Researcher: The target is a coiled coil domain-containing protein from Photobacterium. Its site is a mostly helical surface, rich in charged residues, and the binder is an antibody Fv.

Target sequence: MREYEMDRKAFVEKLSAQMKEINAEIDKLEAKAQHSSAELKEKYRDEIQQLKTRKAEADKKLEEVKHASEAAWGELRQGAEEAFDSMKKAFRAARDKYK

Starting antibody: VH: QVQLVQSGAEVKKPGASVKVSCKAFGYTFTDFEIHWVRQAPGQGLEWVGWIDPEDGDTNYAQKFQGRVTMTRDTSISTAYMELSRLRSDDTAVYYCARYLQFSDGLGIWGQGTMVTVSS VL: DIQMTQSPSSVSASVGDRVTIACRASESLPFGVNWYQQRPGKAPQLLIYASKFLQSGVPSRFSGSGSGTDFTLTINSLQPEDFATYYCQQDDSYPWTFGGGTKLEIK

Computed backbone of the complex, before any changes:
Amino acid sequence: MREYEMDRKAFVEKLSAQMKEINAEIDKLEAKAQHSSAELKEKYRDEIQQLKTRKAEADKKLEEVKHASEAAWGELRQGAEEAFDSMKKAFRAARDKYK
Amino acid sequence: QVQLVQSGAEVKKPGASVKVSCKAFGYTFTDFEIHWVRQAPGQGLEWVGWIDPEDGDTNYAQKFQGRVTMTRDTSISTAYMELSRLRSDDTAVYYCARYLQFSDGLGIWGQGTMVTVSS
Amino acid sequence: DIQMTQSPSSVSASVGDRVTIACRASESLPFGVNWYQQRPGKAPQLLIYASKFLQSGVPSRFSGSGSGTDFTLTINSLQPEDFATYYCQQDDSYPWTFGGGTKLEIK
């Protein structure tokens, strides 16, 4: 767990930037899938869907941190970090299998 | 104080195995991955793999697959890396490091363990 | 594997100078890069994570920037204790990989 010297604004900025980058990467994966054979689409469909699910969960946790009071956001921080870690792992799984 | 303390230097012959320990202090050992990184004399850093102390899950760089085994003992907050069938080019300082979650880098490093493999 | 190419491999600079170290990845890194400082005989220490965020205790003269495949570590107003080797590292894809290092000599 990270030392808590980072304030909420810096934490949100970091996670927002990474969410923007992952959104772009999901769009690329979907475009590749749309131009693939039916067999390849089926093979990777579940991985892309799991990535989207984990991304949606991470986005929800980030929104909770953004709207939390200064007193409460520290309790939400770990959940947001875990959700982003899960999203990153799902991205690696989808990217590695698709390539 | 958060720190990782490693076992002492080892001298081994080719073909032997080495097991390096990494004891964690000052934090909940099972909450964070332990990564292993090595550095041959005068060279850069090379990732070996990681272990999740919570469930013992591991991931090894393909180069070490079949020769490296990472384990832990949660009762003493200690991670281990064992490298078998040692060769002279395995001579390196081996570091353990704690991974902070989600693209946070390797924030806490052990002091390193020199492993020398010579005839 | 994602290759990380650092430049320059070494640099000599004076106290007070501004030094810039470049790191290029062979693939885009949506989660950015980490930067480490390693003093002779010591373990590496994390300086910067996720491209631009300073690790706790790191002086503000260190900064990071970049996105995509191109990343930069900048040291403003170089100090004698900054003599070290610097590594960039990606943690987006296994195996994790480091740049070849940049040795900074102060003269």

Modeller: All structures and binding effects here are computed predictions, not experimental findings. Numbering is sequential along each chain. Antibody residues are marked heavy-chain or light-chain; the rest are the target's.

Researcher: How would you characterise the impact of light-chain D92S on the bound state?

Modeller: It is predicted to be greatly stabilised, and this mutant becomes the parent sequence. The CDR-L3 aspartate makes a backbone hydrogen bond to target R92, whereas serine only grazes F91, R92 and R95. The pose shifts, bringing light-chain F31 against target F91 and R92, and pairing heavy-chain D104 with K88. The smaller residue may allow that reseating.

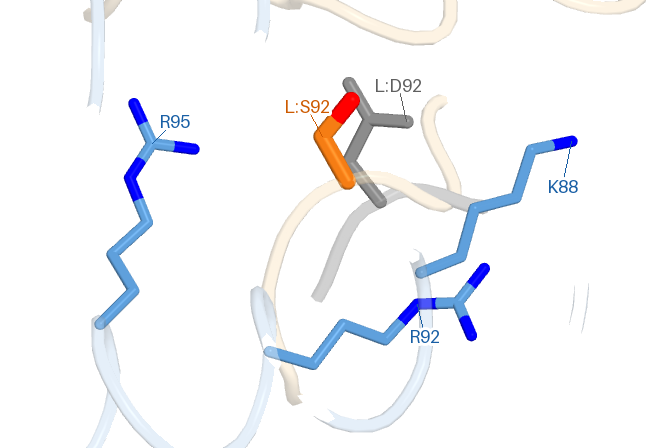
Light-chain D92S, with the old side chain gray, the new one orange, and target K88, R92 and R95 blue. The close-ups each come from a single predicted structure, whose polar contacts are dashed; the description keeps to bonds found in a majority of the models.

Researcher: Estimate whether heavy-chain D104V + light-chain K52N improves, impairs, or maintains binding.

Modeller: It likely impairs binding severely. In the parent sequence, the aspartate forms salt bridges with target K14 and K88, and the lysine with E13. The mutant cannot be placed reliably. Losing complementary charges is a plausible cause, though neither mutation is isolated.

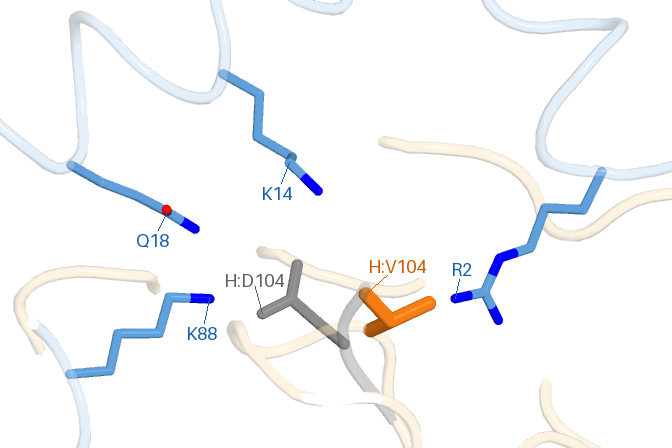
Heavy-chain D104V overlaid on the parent pose, near target R2, K14, Q18 and K88.

Researcher: What does heavy-chain S103Y + light-chain P30H do to binding?

Modeller: It sharply weakens predicted binding. The serine only brushes target K14, while the CDR-L1 proline rests against E21, E25 and F91. Both replacements are bulkier and may crowd the interface, but there is no dependable pose to confirm it.

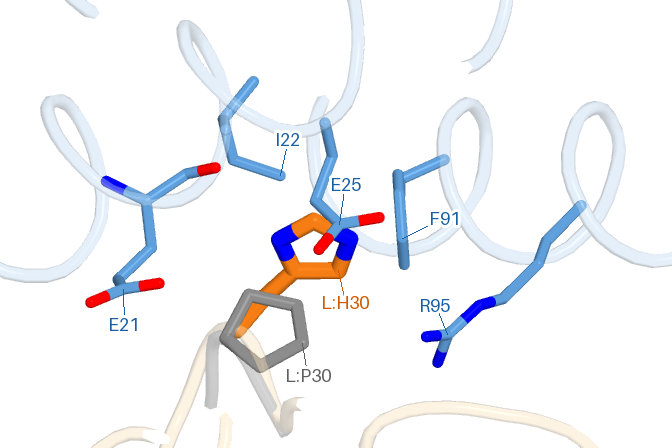
Light-chain P30H overlaid on the parent pose, near target E21, E25 and F91.

Researcher: How does heavy-chain F102S + light-chain Y94D affect the bound state?

Modeller: The modelled complex is stabilised, and both mutations join the parent sequence. In CDR-H3, a ring lying against acidic target E81 and E82 gives way to a serine with a backbone hydrogen bond to K14. Light-chain D94 keeps the tyrosine's packing against target R92 but loses its backbone bond to K99. Smaller polar residues may suit these charged surroundings, though the credit cannot be divided.

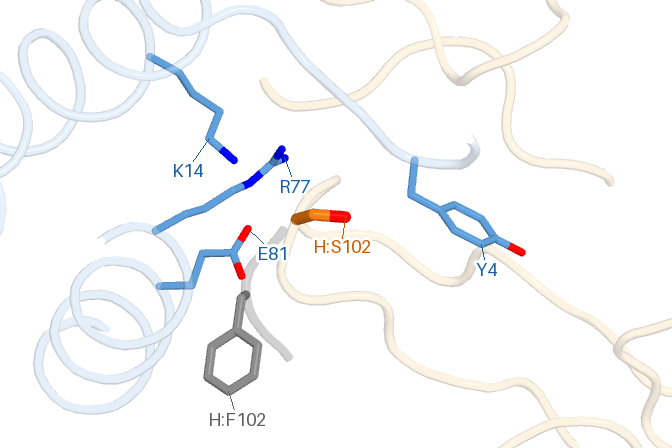
Heavy-chain F102S, with the previous binder overlaid on the new pose, near target Y4, K14, R77 and E81.

Researcher: Would light-chain D91Y improve, impair, or maintain binding?

Modeller: It likely maintains binding, so the parent sequence stays. Tyrosine gives up the salt bridge to target R92 but retains the backbone hydrogen bond, suggesting that the charge is dispensable here.

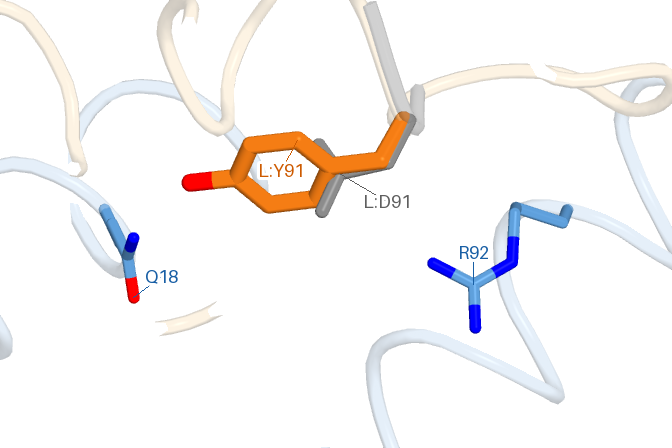
Light-chain D91Y beside target Q18 and R92.

Researcher: What does light-chain S92T do to binding?

Modeller: It is predicted to weaken binding greatly. Both residues only skim target F91, R92 and R95, but with threonine present, light-chain S28 loses its hydrogen bonds to E25 and R95. The extra methyl may disturb neighbouring CDR-L1. Limited room would also fit serine's advantage over aspartate.

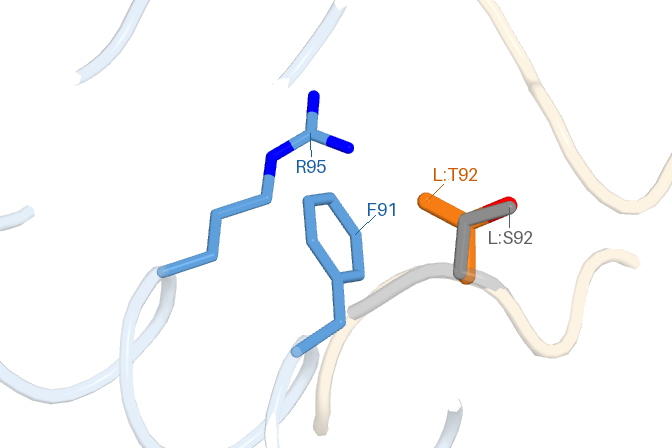
Light-chain S92T beside target F91 and R95.

Researcher: How would you characterise the bound state with light-chain P30V + S92D?

Modeller: It is strongly destabilised in the prediction. Valine keeps proline's contacts with target E21, E25 and F91, and aspartate gains a salt bridge to R95. Yet light-chain S28 again loses hydrogen bonds to E25 and R95. A new salt bridge may not repay disrupting that network, although valine could share the blame.

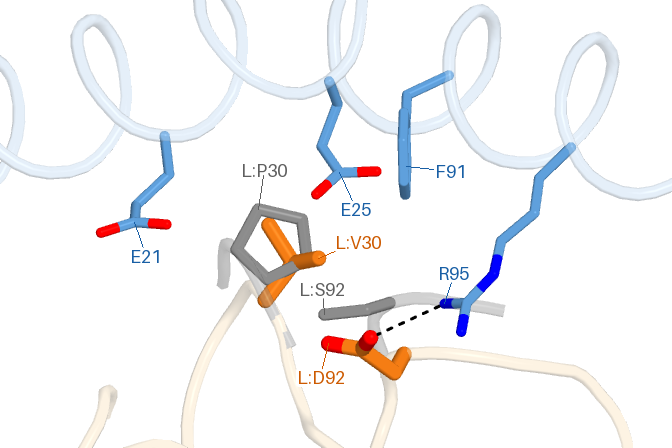
Light-chain P30V + S92D among target E21, E25, F91 and R95.

Researcher: What is your estimate for light-chain S28D?

Modeller: It likely impairs binding. Serine's hydroxyl can donate and accept hydrogen bonds, engaging both acidic E25 and basic R95 on the target. Aspartate keeps the backbone bond to R95 and gains a salt bridge to target K28, but loses the hydroxyl's bonds and probably repels nearby E25.

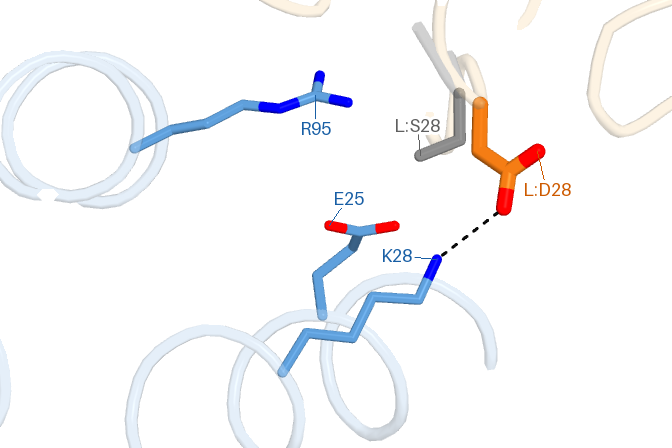
Light-chain S28D beside target E25, K28 and R95.

Researcher: What does light-chain E27W + F31V do to binding?

Modeller: It weakens modelled binding drastically. The parent's glutamate pairs with target K99, and its phenylalanine lies against I22, K88 and F91. No trustworthy pose emerges for the mutant. Valine may be too short to cover that largely hydrophobic patch, but the glutamate's charge disappears too.

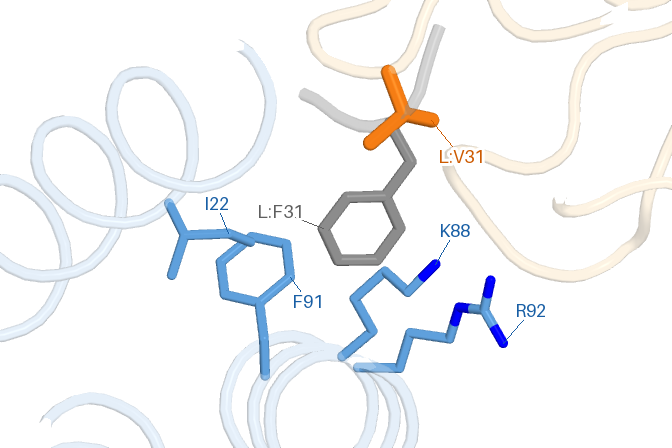
Light-chain F31V with target I22, K88, F91 and R92.

Researcher: What impact does heavy-chain L100F have on the bound state?

Modeller: Its predicted stability is essentially unaltered, and the mutation is not kept. Leucine touches target Y4, while phenylalanine finds no lasting partner, so that contact seems to contribute little in this parent sequence.

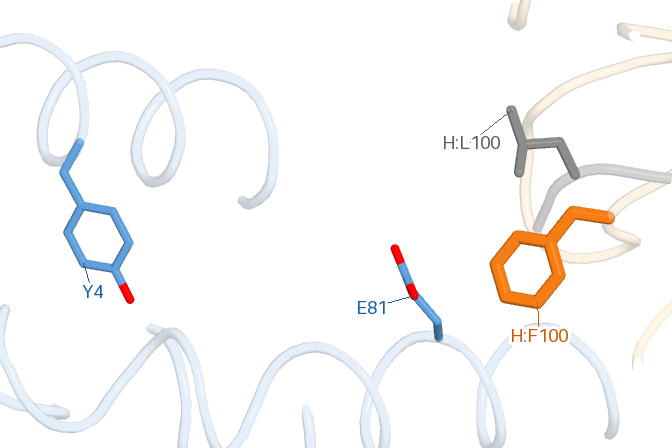
Heavy-chain L100F near target Y4 and E81.

Researcher: Estimate whether light-chain D94P improves, impairs, or maintains binding.

Modeller: It likely impairs binding severely. Packing against target R92 is exchanged for a backbone hydrogen bond to K99. Heavy-chain E33 also loses its salt bridge to K89, and heavy-chain Q101 leaves D85. Proline's constrained backbone may reshape CDR-L3 and alter how both chains sit.

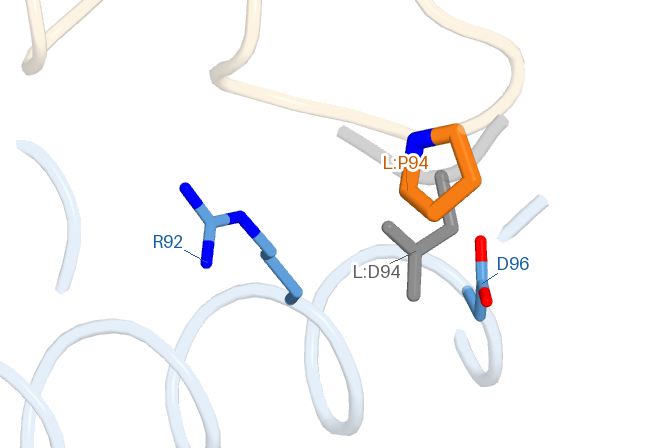
Light-chain D94P beside target R92 and D96.

Researcher: What does heavy-chain Q101N + L106F do to binding?

Modeller: Nothing notable; predicted binding holds steady, and the parent sequence stands. Glutamine rests on target D85, whereas the shorter asparagine scarcely reaches E81. Neither residue at heavy-chain position 106 makes a persistent target contact. Both positions appear tolerant of these changes.

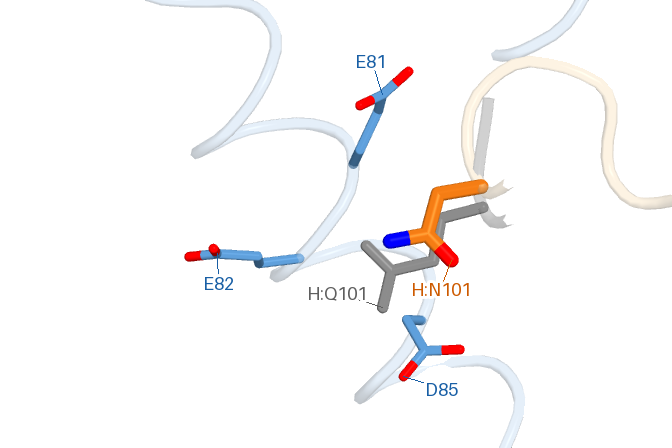
Heavy-chain Q101N near target E81, E82 and D85.

Researcher: How does the bound state respond to heavy-chain W50L + light-chain F31L?

Modeller: It is predicted to be destabilised. The heavy-chain mutation removes only a glancing contact with target K89. Light-chain L31 still meets I22, K88 and F91, but light-chain S28 loses hydrogen bonds to E25 and R95. The phenyl ring may help position CDR-L1, though losing the tryptophan could also matter.

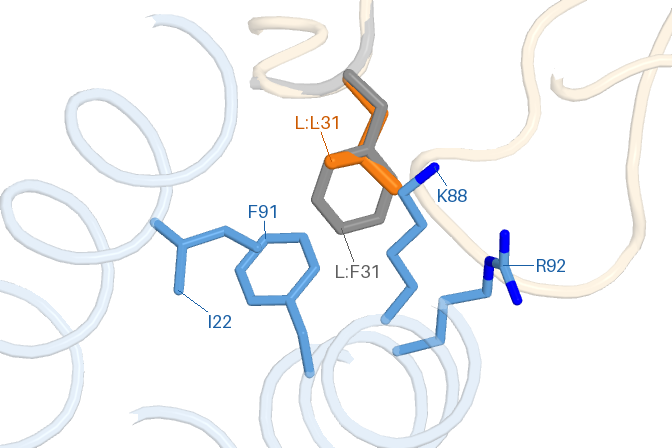
Light-chain F31L with target I22, K88, F91 and R92.

Researcher: Would you expect light-chain S28D + Q55W to improve, impair, or maintain binding?

Modeller: It likely impairs binding. Aspartate again trades the hydroxyl's bonds to target E25 and R95 for a salt bridge with K28. Tryptophan reaches Y4, where glutamine has no regular contact. Since light-chain S28D is unfavourable alone, it probably explains the loss, which the added packing fails to rescue.

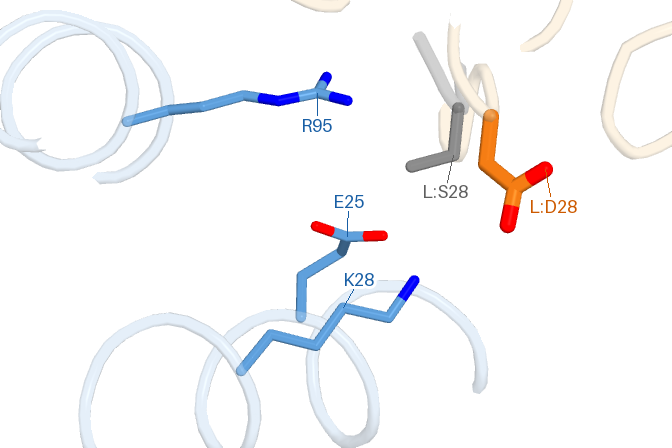
Light-chain S28D in the double mutant, beside target E25, K28 and R95.

Researcher: What does light-chain F53A + S56I do to binding?

Modeller: It weakens computed binding. The CDR-L2 phenylalanine spans target M6, E13 and K14, while alanine just brushes M6. Isoleucine adds a contact with Y4 that serine lacks, and the pose shifts. The ring may anchor this end of the interface, although its removal is not tested alone.

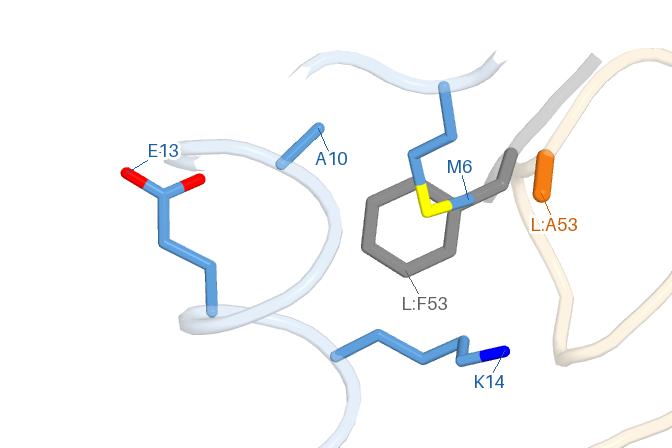
Light-chain F53A beside target M6, A10, E13 and K14.

Researcher: How would you characterise the impact of light-chain D94L + W96E?

Modeller: The bound state is predicted to be stabilised, and both mutations enter the parent sequence. Both old residues lie against target R92. Leucine retains that packing, while glutamate makes a salt bridge to it. The pair plausibly suits both parts of arginine, its hydrocarbon stem and its charged tip. CDR-H3 contacts also rearrange, so the gain may not be purely local.

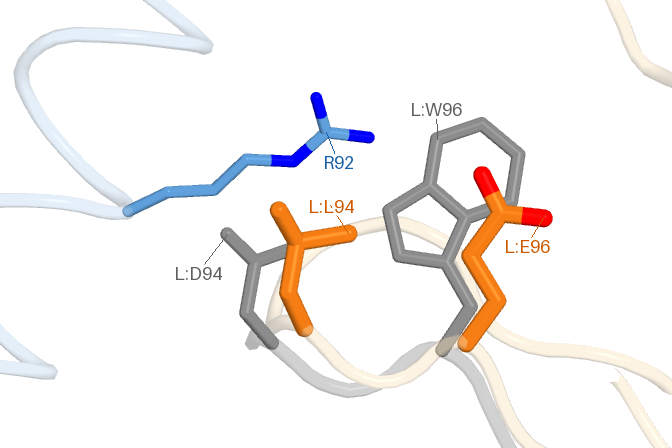
Light-chain D94L + W96E around target R92.

Researcher: What is your estimate for heavy-chain D104W + light-chain E27Q?

Modeller: It likely impairs binding greatly. The aspartate's salt bridge with target K14 disappears, as does the glutamate's, which in this parent is with R95. Tryptophan lies against Q18, F84 and K88, and glutamine only grazes R95. Apparently neither the added packing nor removing a like charge near target E81 compensates.

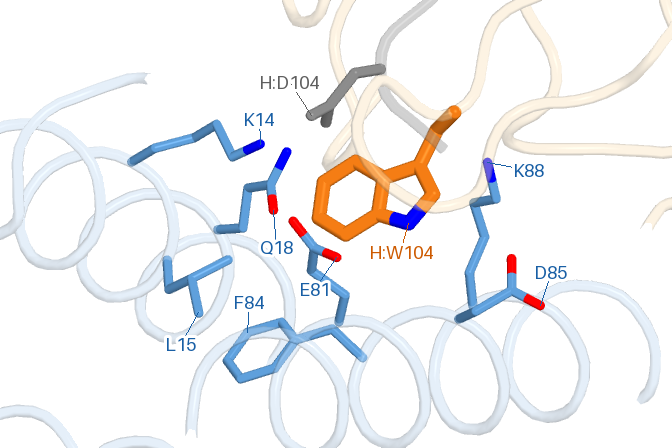
Heavy-chain D104W among target K14, Q18, E81, F84 and K88.

Researcher: What does light-chain P30T + D91I do to binding?

Modeller: It sharply weakens predicted binding. The proline nestles against target E21, I22, E25 and F91, while the aspartate now has a salt bridge to K88 and a backbone bond to R92. The mutant's placement is uncertain, so contacts cannot settle the cause. Lost rigidity, lost charge or awkward branching could each contribute.

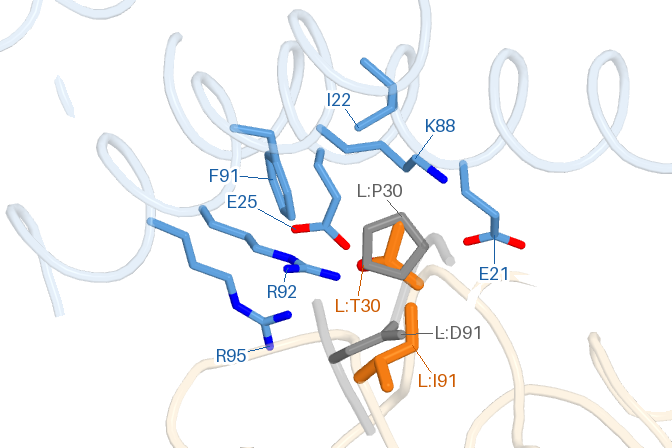
Light-chain P30T + D91I with target E21, I22, E25, K88, F91 and R92.

Researcher: Which design comes out best overall?

Modeller: The one carrying heavy-chain F102S and light-chain D92S + Y94L + W96E, with the leucine arriving by way of aspartate. It is predicted to bind far better than the starting antibody, and its interface is modelled with confidence.

Final antibody: VH: QVQLVQSGAEVKKPGASVKVSCKAFGYTFTDFEIHWVRQAPGQGLEWVGWIDPEDGDTNYAQKFQGRVTMTRDTSISTAYMELSRLRSDDTAVYYCARYLQSSDGLGIWGQGTMVTVSS VL: DIQMTQSPSSVSASVGDRVTIACRASESLPFGVNWYQQRPGKAPQLLIYASKFLQSGVPSRFSGSGSGTDFTLTINSLQPEDFATYYCQQDSSLPETFGGGTKLEIK

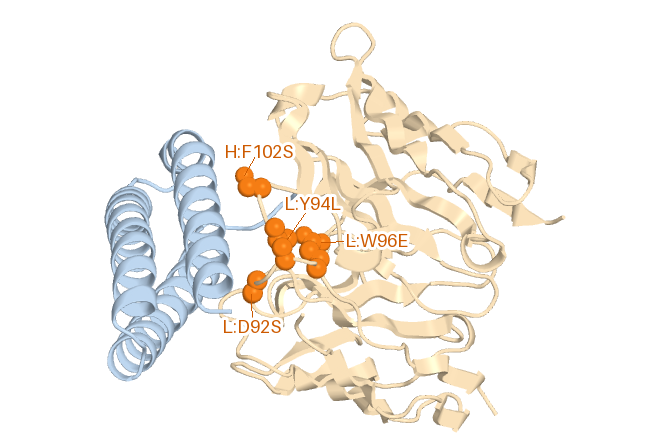
The final complex, with the target pale blue, the binder pale orange, and side chains that differ from the start as orange spheres.

Researcher: So what does this target want from a binder?

Modeller: The predictions favour an interface carried largely by the light chain. Light-chain P30 and aromatic F31 cover the patch around target I22 and F91, while light-chain S28 offers a neutral hydroxyl between E25 and R95. Light-chain F53 supplies another ring over M6 and K14. The clearest single gain is a small serine at light-chain position 92, seemingly through its effect on neighbours.

Around that packing, they favour complementary charges: light-chain E96 with target R92, assisted by nonpolar light-chain L94; heavy-chain D104 with K14; light-chain E27 with R95; and light-chain K52 with E13. A small polar residue appears to suit heavy-chain position 102. Many of these preferences come from paired mutations, so their individual weights are uncertain.

They disfavour threonine or aspartate at light-chain position 92, aspartate facing target E25, proline at light-chain position 94, and combinations that replace light-chain P30, shrink those two rings or remove those charge pairs. An extra contact is a poor trade when it disturbs the CDR-L1 hydrogen bonds.